An aspartate on a surface loop of the target was ringed by side chains of the starting nanobody, among them an arginine, a tryptophan and a serine. The target was an anti-anti-sigma regulatory factor from Micromonosporaceae, or possibly one domain of it. All structures and binding effects described here were predicted by computation, and none was measured.

Target sequence: MPQTSDRQPSLVDIERGDDGTLVVVPHGTVGAEHAGPLRRILVQAFRRERPSLVILDLADVAAVDPINLGTLIAAGEIAADQRVPIYYDNPPPILAGQLAAAGIPHQHVRTTDS

Starting nanobody: QVQLVESGGGLVQPGGSLRLSCAASGFTFKDYRMNWYRQVPGQGLEWVTSINVEGKANYADSVKGRFTVSRDNPKSTVSLQMNSLKPEDTGVYYCMARRPLYPQDYHWGQGTQVTVSS

Computed backbone of the complex, before any changes:
């Protein structure tokens, strides 16, 4: 099968703050097309940028496939190993359940309660 | 006080068009990412589209090519042009403002009803 190696859609946005905050914003149904961009962003963050805080903003996420769920969980494991704070913000209910089932501590998952 | 007020909903036949508007006040609109969600009867809240502070848009697969989001920073307004409407687009449409770098700083509108029916 031919490889589609370049022109990735803007399905994952990045926000960088002056204080070292990194926010990663995947959009839509997070599937095969997101896997490369999401992994590259997170690898770059933990190996090179060394942010002071990572936030995975999940408000625009409709669903996450198993590969990308694994990437999100691995980010939490790497952040813990490097003592970088990480949060999973605004996940839809099914994704919040998947993160909890995978052992992501509830204090790392943030929702807006009114 | 922060307010988001949606308007432009209504009843339209399949294949028709509507333009939704969301008027924002009480915060620095140009610094916020703007979003549209919809609540379809019997289903959960569904993300429809977002437009970032630089004007770059993202769309759910179900609306791509039919819906266009835009923002007018001087007027503190985000709009959603909805073309080729289908019965499955029926729902309550909400705008939401989210501050970059602070994903816990967001505000919801009250919603506007869109009904696509013969």

With each chain numbered sequentially, rather than by an antibody scheme, that aspartate was Asp60. Beside it, the target's strands displayed more acidic residues (Asp13, Glu15, Asp57 and Asp89) among the nonpolar Val23, Val25 and Ile55. The nanobody met this surface with its framework and its binding loops, CDR1, CDR2 and CDR3. A script chose the edits, applying each to the best design so far.

The first round put leucine in place of Gln104, a CDR3 residue that hydrogen-bonded to the target's Asp89 and Asn90 and lay against Asp89 and Arg110. Computed binding stayed about level, and the edit was not kept. Leucine gave up the hydrogen bonds but extended the packing to Thr111. Elsewhere, the binder's Arg33 lost its salt bridge to Asp60 and its Arg98 stopped packing against Asp57, so gains and losses may have cancelled.

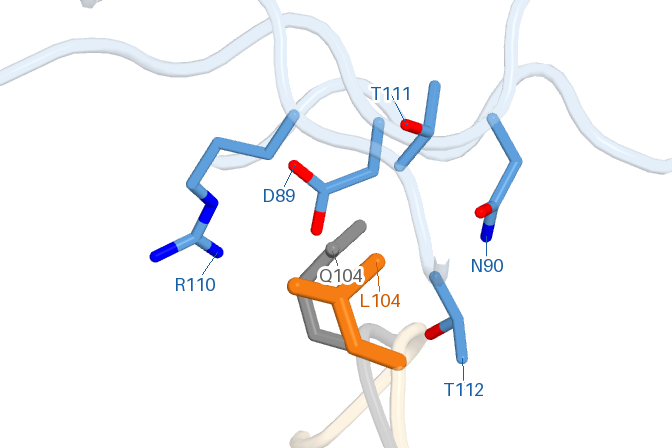
Leucine in place of Gln104 near Asp89, Asn90, Arg110 and Thr111, with the old side chain gray, the new one orange and target residues blue. Throughout, dashed lines are the polar contacts of just the one model drawn; the description keeps to bonds found in a majority of the models.

Round two tried glutamate in place of Asn58, which rested on the target's His27 from CDR2. The predicted effect was strongly negative, and no reliable bound arrangement emerged. A negative charge was probably unwelcome so near the target's Asp13, though the loss of asparagine itself may have mattered as much.

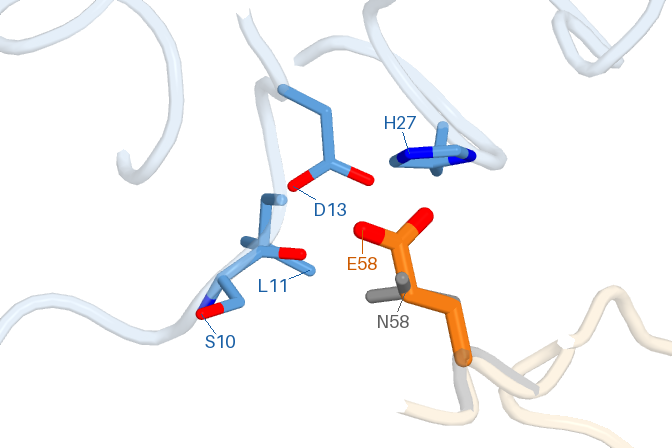
Glutamate in place of Asn58, laid onto the earlier pose near the target's Ser10, Asp13 and His27.

Next came isoleucine in place of Pro103. This CDR3 proline sat against the target's Ile55, Asp57 and Asp89, while its backbone hydrogen-bonded to Asn90. The modelled interface deteriorated sharply, leaving the nanobody's position uncertain. Proline's ring restricts the backbone, and a branched side chain may have been unable to reproduce that local shape.

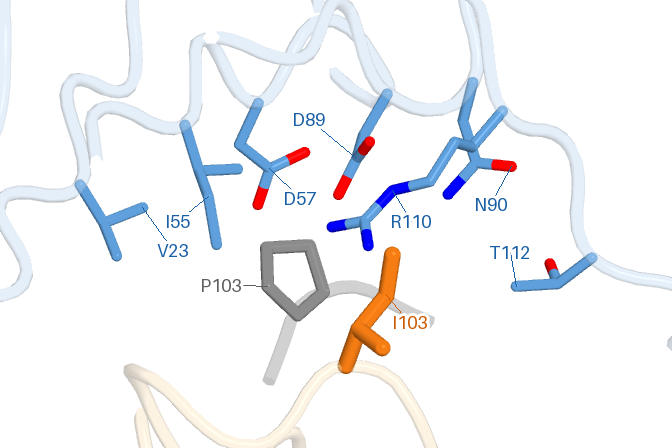
Isoleucine in place of Pro103, with the target's Ile55, Asp57, Asp89 and Asn90.

Round four returned to the binder's contact with the target's His27, using leucine in place of Asn58. Computed binding went far down, again without a dependable pose. Since leucine is uncharged, repulsion could not explain both results at this position. Asparagine's small polar amide seemed to suit the spot in a way neither replacement did.

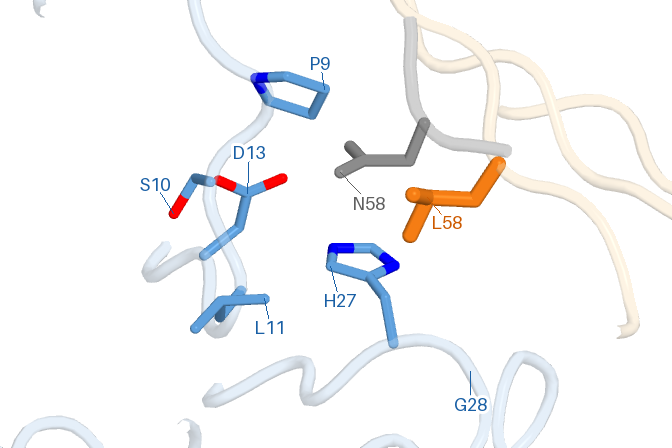
Leucine in place of Asn58, with the target's Ser10, Leu11, Asp13 and His27.

The fifth edit was aspartate in place of Arg98, whose side chain reached from CDR3 to form salt bridges with the target's Glu15 and Asp57. It was predicted to diminish binding greatly, and the complex could not be modelled with confidence. Reversing the charge presumably turned attraction to those carboxylates into repulsion.

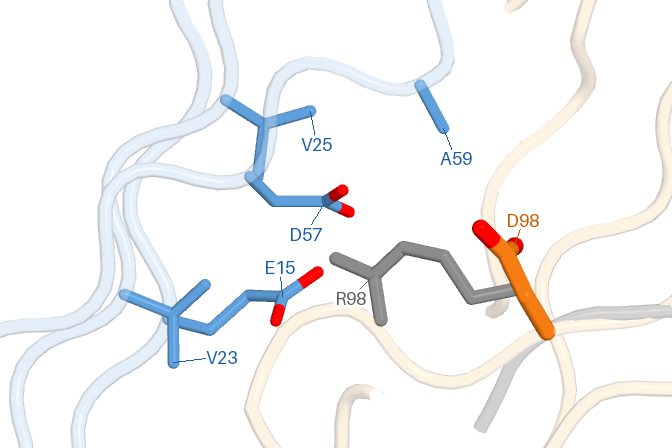
Aspartate in place of Arg98, laid onto the earlier pose near the target's Glu15, Asp57 and Ala59.

Round six put alanine in place of Pro100, a CDR3 residue that leaned on the target's Glu15. The modelled interface improved greatly, and this variant became the best design so far. Alanine itself only grazed Glu15, but the surrounding contacts shifted. The binder's Arg33 left Asp60 to pair with Asp57 and pack against Val25, and its Lys56 gained a hydrogen bond to the backbone of Ser10. The binder's Arg98 lost its bridge to Glu15 and its packing on Asp57. Removing the proline's constraint may have let the nanobody settle into a better fit.

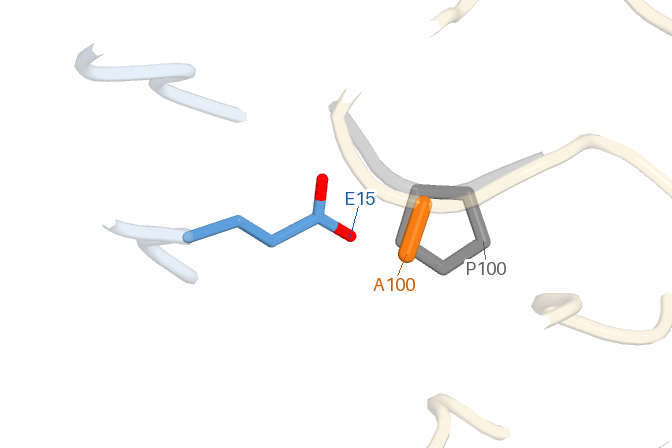
Alanine in place of Pro100, beside the target's Glu15.

With Ala100 carried forward, round seven tested glutamine in place of Arg33. This CDR1 arginine now formed salt bridges with the target's Glu15 and Asp57 and lay across Val25. Computed binding fell steeply, and no trustworthy pose was found. Glutamine can donate hydrogen bonds, but it probably lacked the charge and reach to serve both carboxylates.

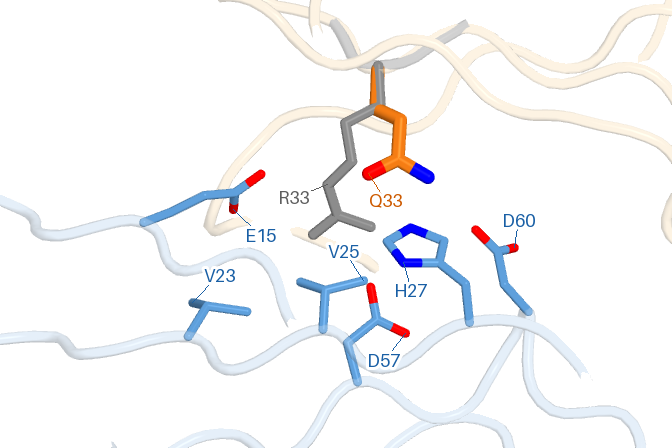
Glutamine in place of Arg33, laid onto the earlier pose near the target's Glu15, Val25 and Asp57.

In round eight, valine stood in place of Pro103, which still touched the target's Ile55 and Asp57 and held Asn90 through its backbone. The predicted effect was large and negative, with the binding geometry unresolved. Valine is close to proline in size, which suggested that nonpolar bulk was no substitute for the ring.

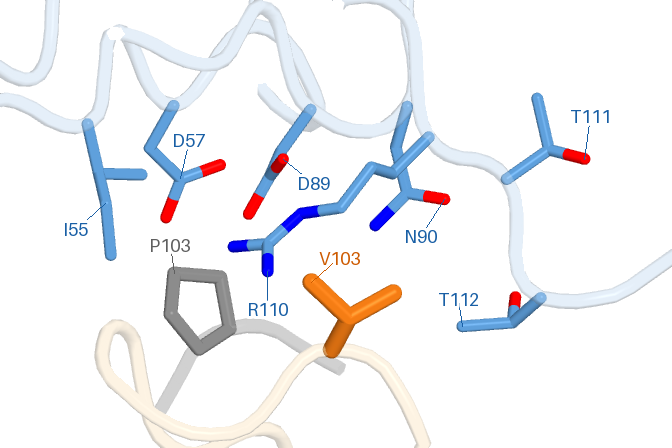
Valine in place of Pro103, with the target's Ile55, Asp57, Asp89 and Asn90.

Glycine in place of Pro103 followed, removing the side chain that faced the target's Ile55 and Asp57. Computed binding went down, though less than with isoleucine or valine. Glycine made only faint contact with Asp57 and Asn90. Its flexible backbone could perhaps adopt the shape that proline imposed, but without the rigidity or the packing.

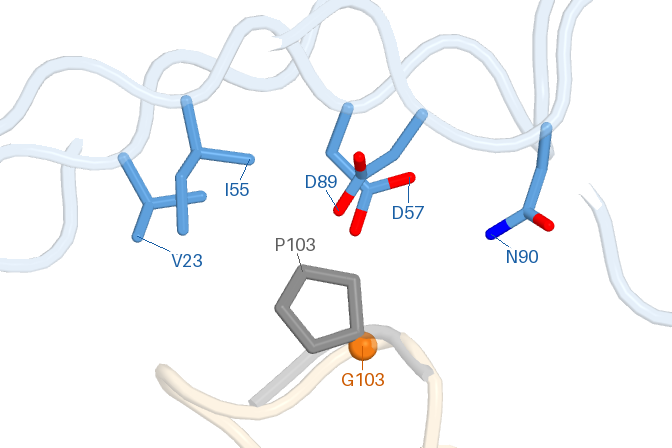
Glycine in place of Pro103, with the target's Ile55, Asp57 and Asn90.

The tenth round placed proline in place of Arg98, which by then only brushed the target's Asp57, Ala59 and Asn90. The modelled interface deteriorated badly, and no convincing complex was obtained. Such light contacts did not explain so large a loss. Like aspartate, proline removed a positive charge facing an acidic surface, and it may also have distorted the base of CDR3.

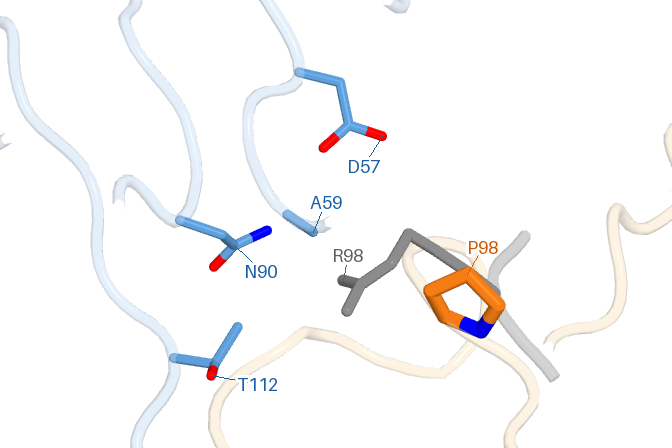
Proline in place of Arg98, laid onto the earlier pose near the target's Asp57, Ala59 and Asn90.

Round eleven introduced arginine in place of Ser50, the CDR2 residue hydrogen-bonded to the target's Asp60. The edit was predicted to diminish binding severely. Arginine did form a salt bridge with Asp60, and it both packed against and hydrogen-bonded to His27. However, the binder's Tyr37 lost its bond to the backbone of Ala59, its Trp47 came off His27, and its Arg33 came off Val25. The long side chain apparently made its contacts at its neighbours' expense.

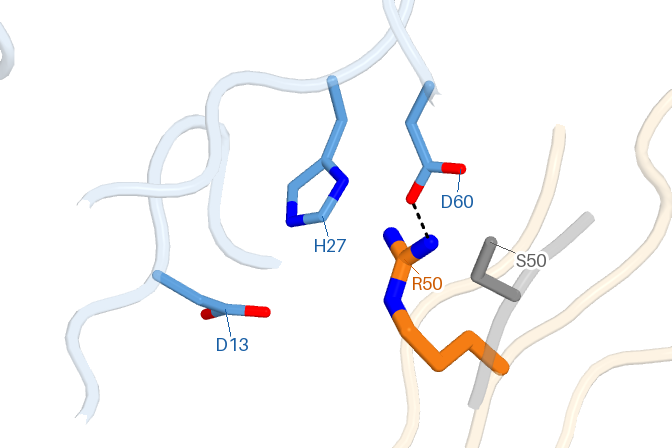
Arginine in place of Ser50, with the target's Asp13, His27 and Asp60.

The twelfth edit was glycine in place of Leu101, a CDR3 residue that covered the target's Glu15, Arg16 and Gly17 and bonded to Glu15 through its backbone. Computed binding hardly moved, and leucine was retained. The backbone bond survived, although the side-chain packing vanished and the binder's Pro103 and Gln104 lost their bonds to Asn90. New contacts may have compensated, including a salt bridge from the binder's Arg98 to Asp57 and a hydrogen bond from its Asp61 to the target's Thr29.

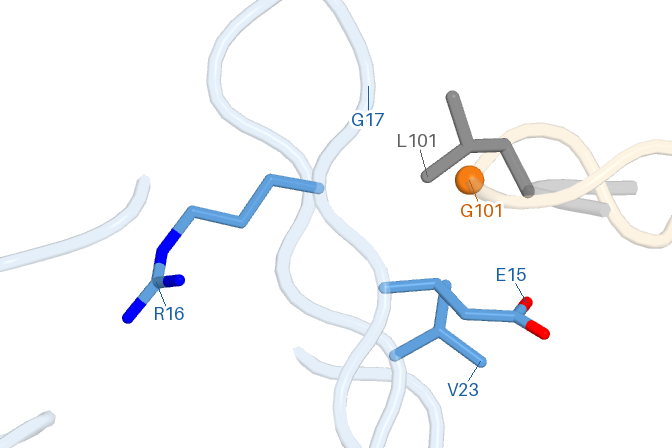
Glycine in place of Leu101, with the target's Glu15, Arg16 and Gly17.

Round thirteen set tyrosine in place of Ala100, which had scarcely reached the target's Glu15. The predicted effect was heavily negative. Tyrosine packed against Glu15 and the binder's Arg98 gained a bridge to Asp57, but its Arg33 lost contact with Val25 and its Gln104 lost the bond to Asp89. The broad ring may have disturbed the fit that alanine allowed.

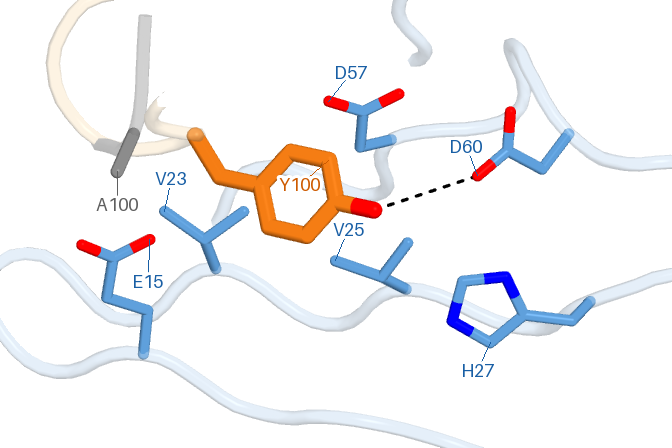
Tyrosine in place of Ala100, with the target's Glu15, Val25 and Asp57.

Lysine in place of Ala100 then altered the same slight contact with the target's Glu15. The modelled interface was about as good as before, and alanine stayed. Lysine packed against Glu15 without forming a salt bridge. The position evidently did not demand a tiny residue, and a slender, flexible chain seemed to fit where the rings of proline and tyrosine did less well.

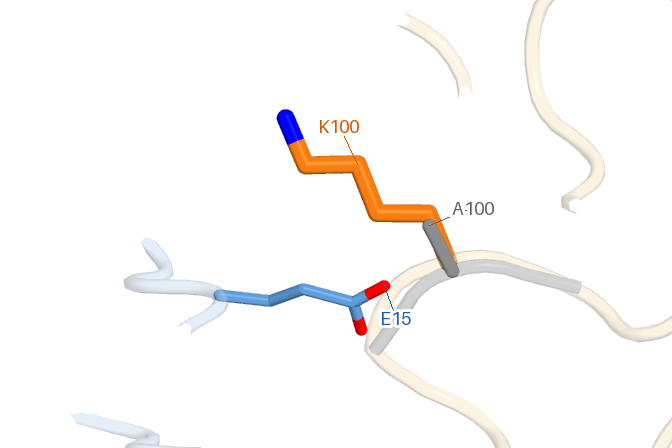
Lysine in place of Ala100, beside the target's Glu15.

Round fifteen used tyrosine in place of Ser50, replacing the small hydroxyl side chain bonded to the target's Asp60. Computed binding dropped a long way. Tyrosine instead packed against and hydrogen-bonded to Asp13 and His27. Despite some new contacts nearby, the binder's Lys56 and Asn58 lost their polar links to Asp13, and Lys56 also released Ser10. As with arginine, a large residue appeared to displace interactions worth more than its own.

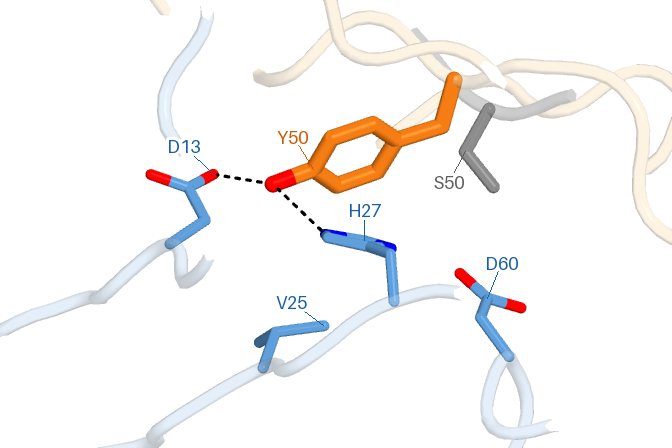
Tyrosine in place of Ser50, with the target's Asp13, His27 and Asp60.

The sixteenth edit, serine in place of Pro103, changed the residue lying on the target's Ile55 and Asp57. It was predicted to diminish binding markedly, and the nanobody could not be placed reliably. Small size alone therefore did not account for glycine's milder penalty, which strengthened the inference that backbone shape mattered here.

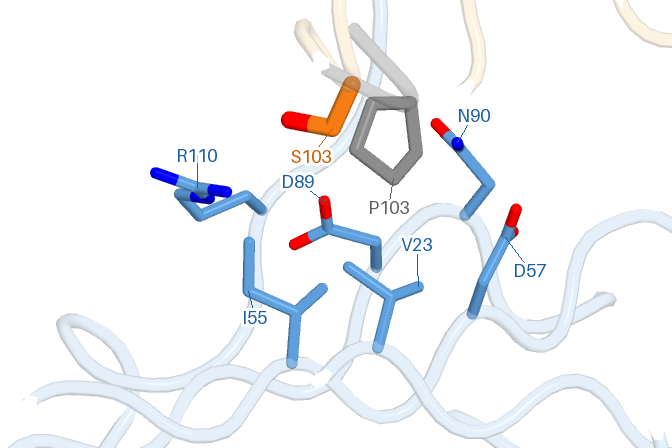
Serine in place of Pro103, laid onto the earlier pose near the target's Ile55, Asp57 and Asn90.

Round seventeen tried lysine in place of Ser50, the binder's hydrogen-bond partner for the target's Asp60. The modelled interface deteriorated greatly and yielded no credible pose. Although its charge complemented Asp60, lysine probably shared the difficulty of arginine and tyrosine in being too large for the space.

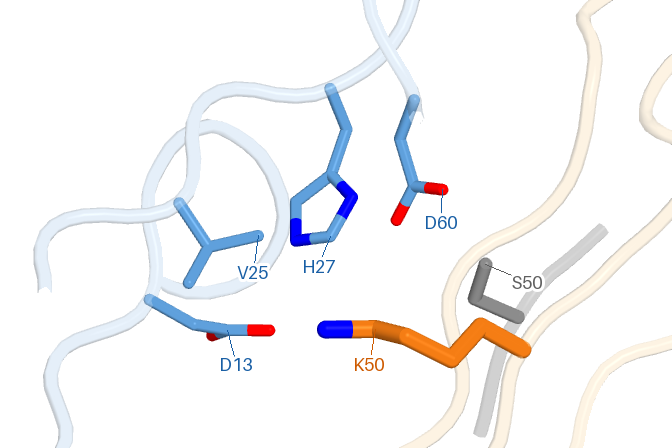
Lysine in place of Ser50, with the target's Asp13, His27 and Asp60.

Round eighteen repeated leucine in place of Gln104, now alongside Ala100. Glutamine still bonded to the target's Asp89 and Asn90 and rested on Asp89 and Arg110. This time the edit was predicted to boost binding, and the variant became the best design so far. Leucine again packed against Asp89, Arg110 and Thr111, but nothing was lost elsewhere. The contacts it had cost in the first round had already gone with the arrival of Ala100, which may be why its packing now paid off.

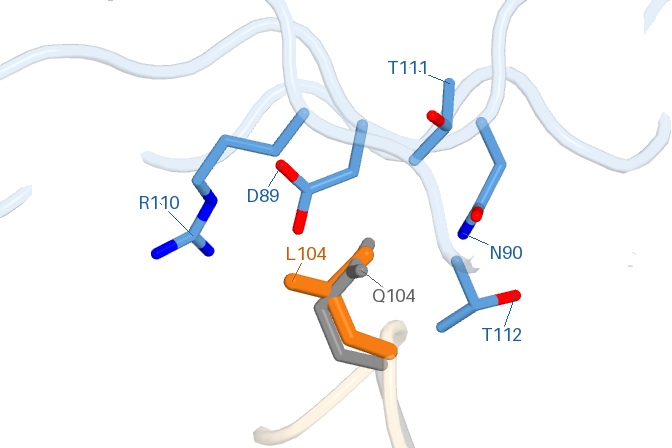
Leucine in place of Gln104 in the Ala100 design, with the target's Asp89, Asn90, Arg110 and Thr111.

With Ala100 and Leu104 both carried forward, round nineteen put tyrosine in place of Asn52, a CDR2 residue at the fringe of the target's Asp13. Computed binding went down sharply. Tyrosine packed against Asp13 and Glu15 and hydrogen-bonded to the latter. The binder's Arg33 lost Glu15 and Val25 and returned to Asp60, and its Lys56 lost the bond to Ser10, while its Arg98 regained bridges to Glu15 and Asp57. The ring seemed to undo much of the arrangement that had accompanied Ala100.

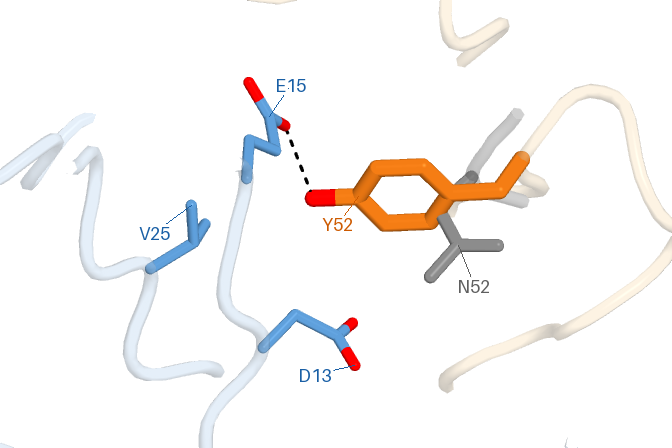
Tyrosine in place of Asn52, with the target's Asp13, Glu15 and Val25.

The best design overall was the one from round eighteen, with alanine in place of Pro100 and leucine in place of Gln104. Its interface was modelled with confidence, and its computed binding was far above that of the start.

Final nanobody: QVQLVESGGGLVQPGGSLRLSCAASGFTFKDYRMNWYRQVPGQGLEWVTSINVEGKANYADSVKGRFTVSRDNPKSTVSLQMNSLKPEDTGVYYCMARRALYPLDYHWGQGTQVTVSS

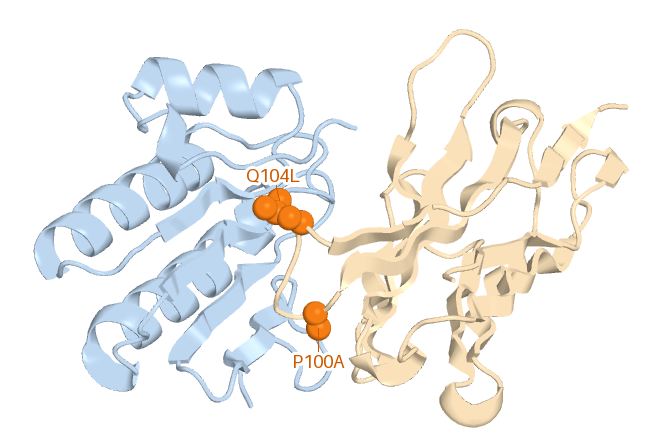
The whole final complex, with the target pale blue, the binder pale orange and the side chains that differ from the start as orange spheres.

The predictions favored a binder that met the target's acidic residues with well-placed positive and polar groups. Arg33 lay over Val25 and bridged Glu15 and Asp57, and Arg98 was worth keeping even when its direct contacts were faint. A small Ser50 bonded to the target's Asp60 together with the framework's Tyr37 and Trp47, while Asn58 and Lys56 attended to Asp13. In CDR3, the models preferred proline at 103 against the target's Ile55 and Asp57, alanine or lysine at 100, and, with Ala100 present, leucine at 104 against Arg110 and Thr111. The side chain at 101 appeared dispensable, its backbone bond to Glu15 persisting without it.

The predictions disfavored large side chains at binder position 50, tyrosine at 52 or 100, and every tested replacement of Arg33, Asn58, Arg98 and Pro103. On this surface, an added contact tended to be a poor bargain when it came with the loss of Arg33's seat on the target's Val25 or of the polar network around Asp13.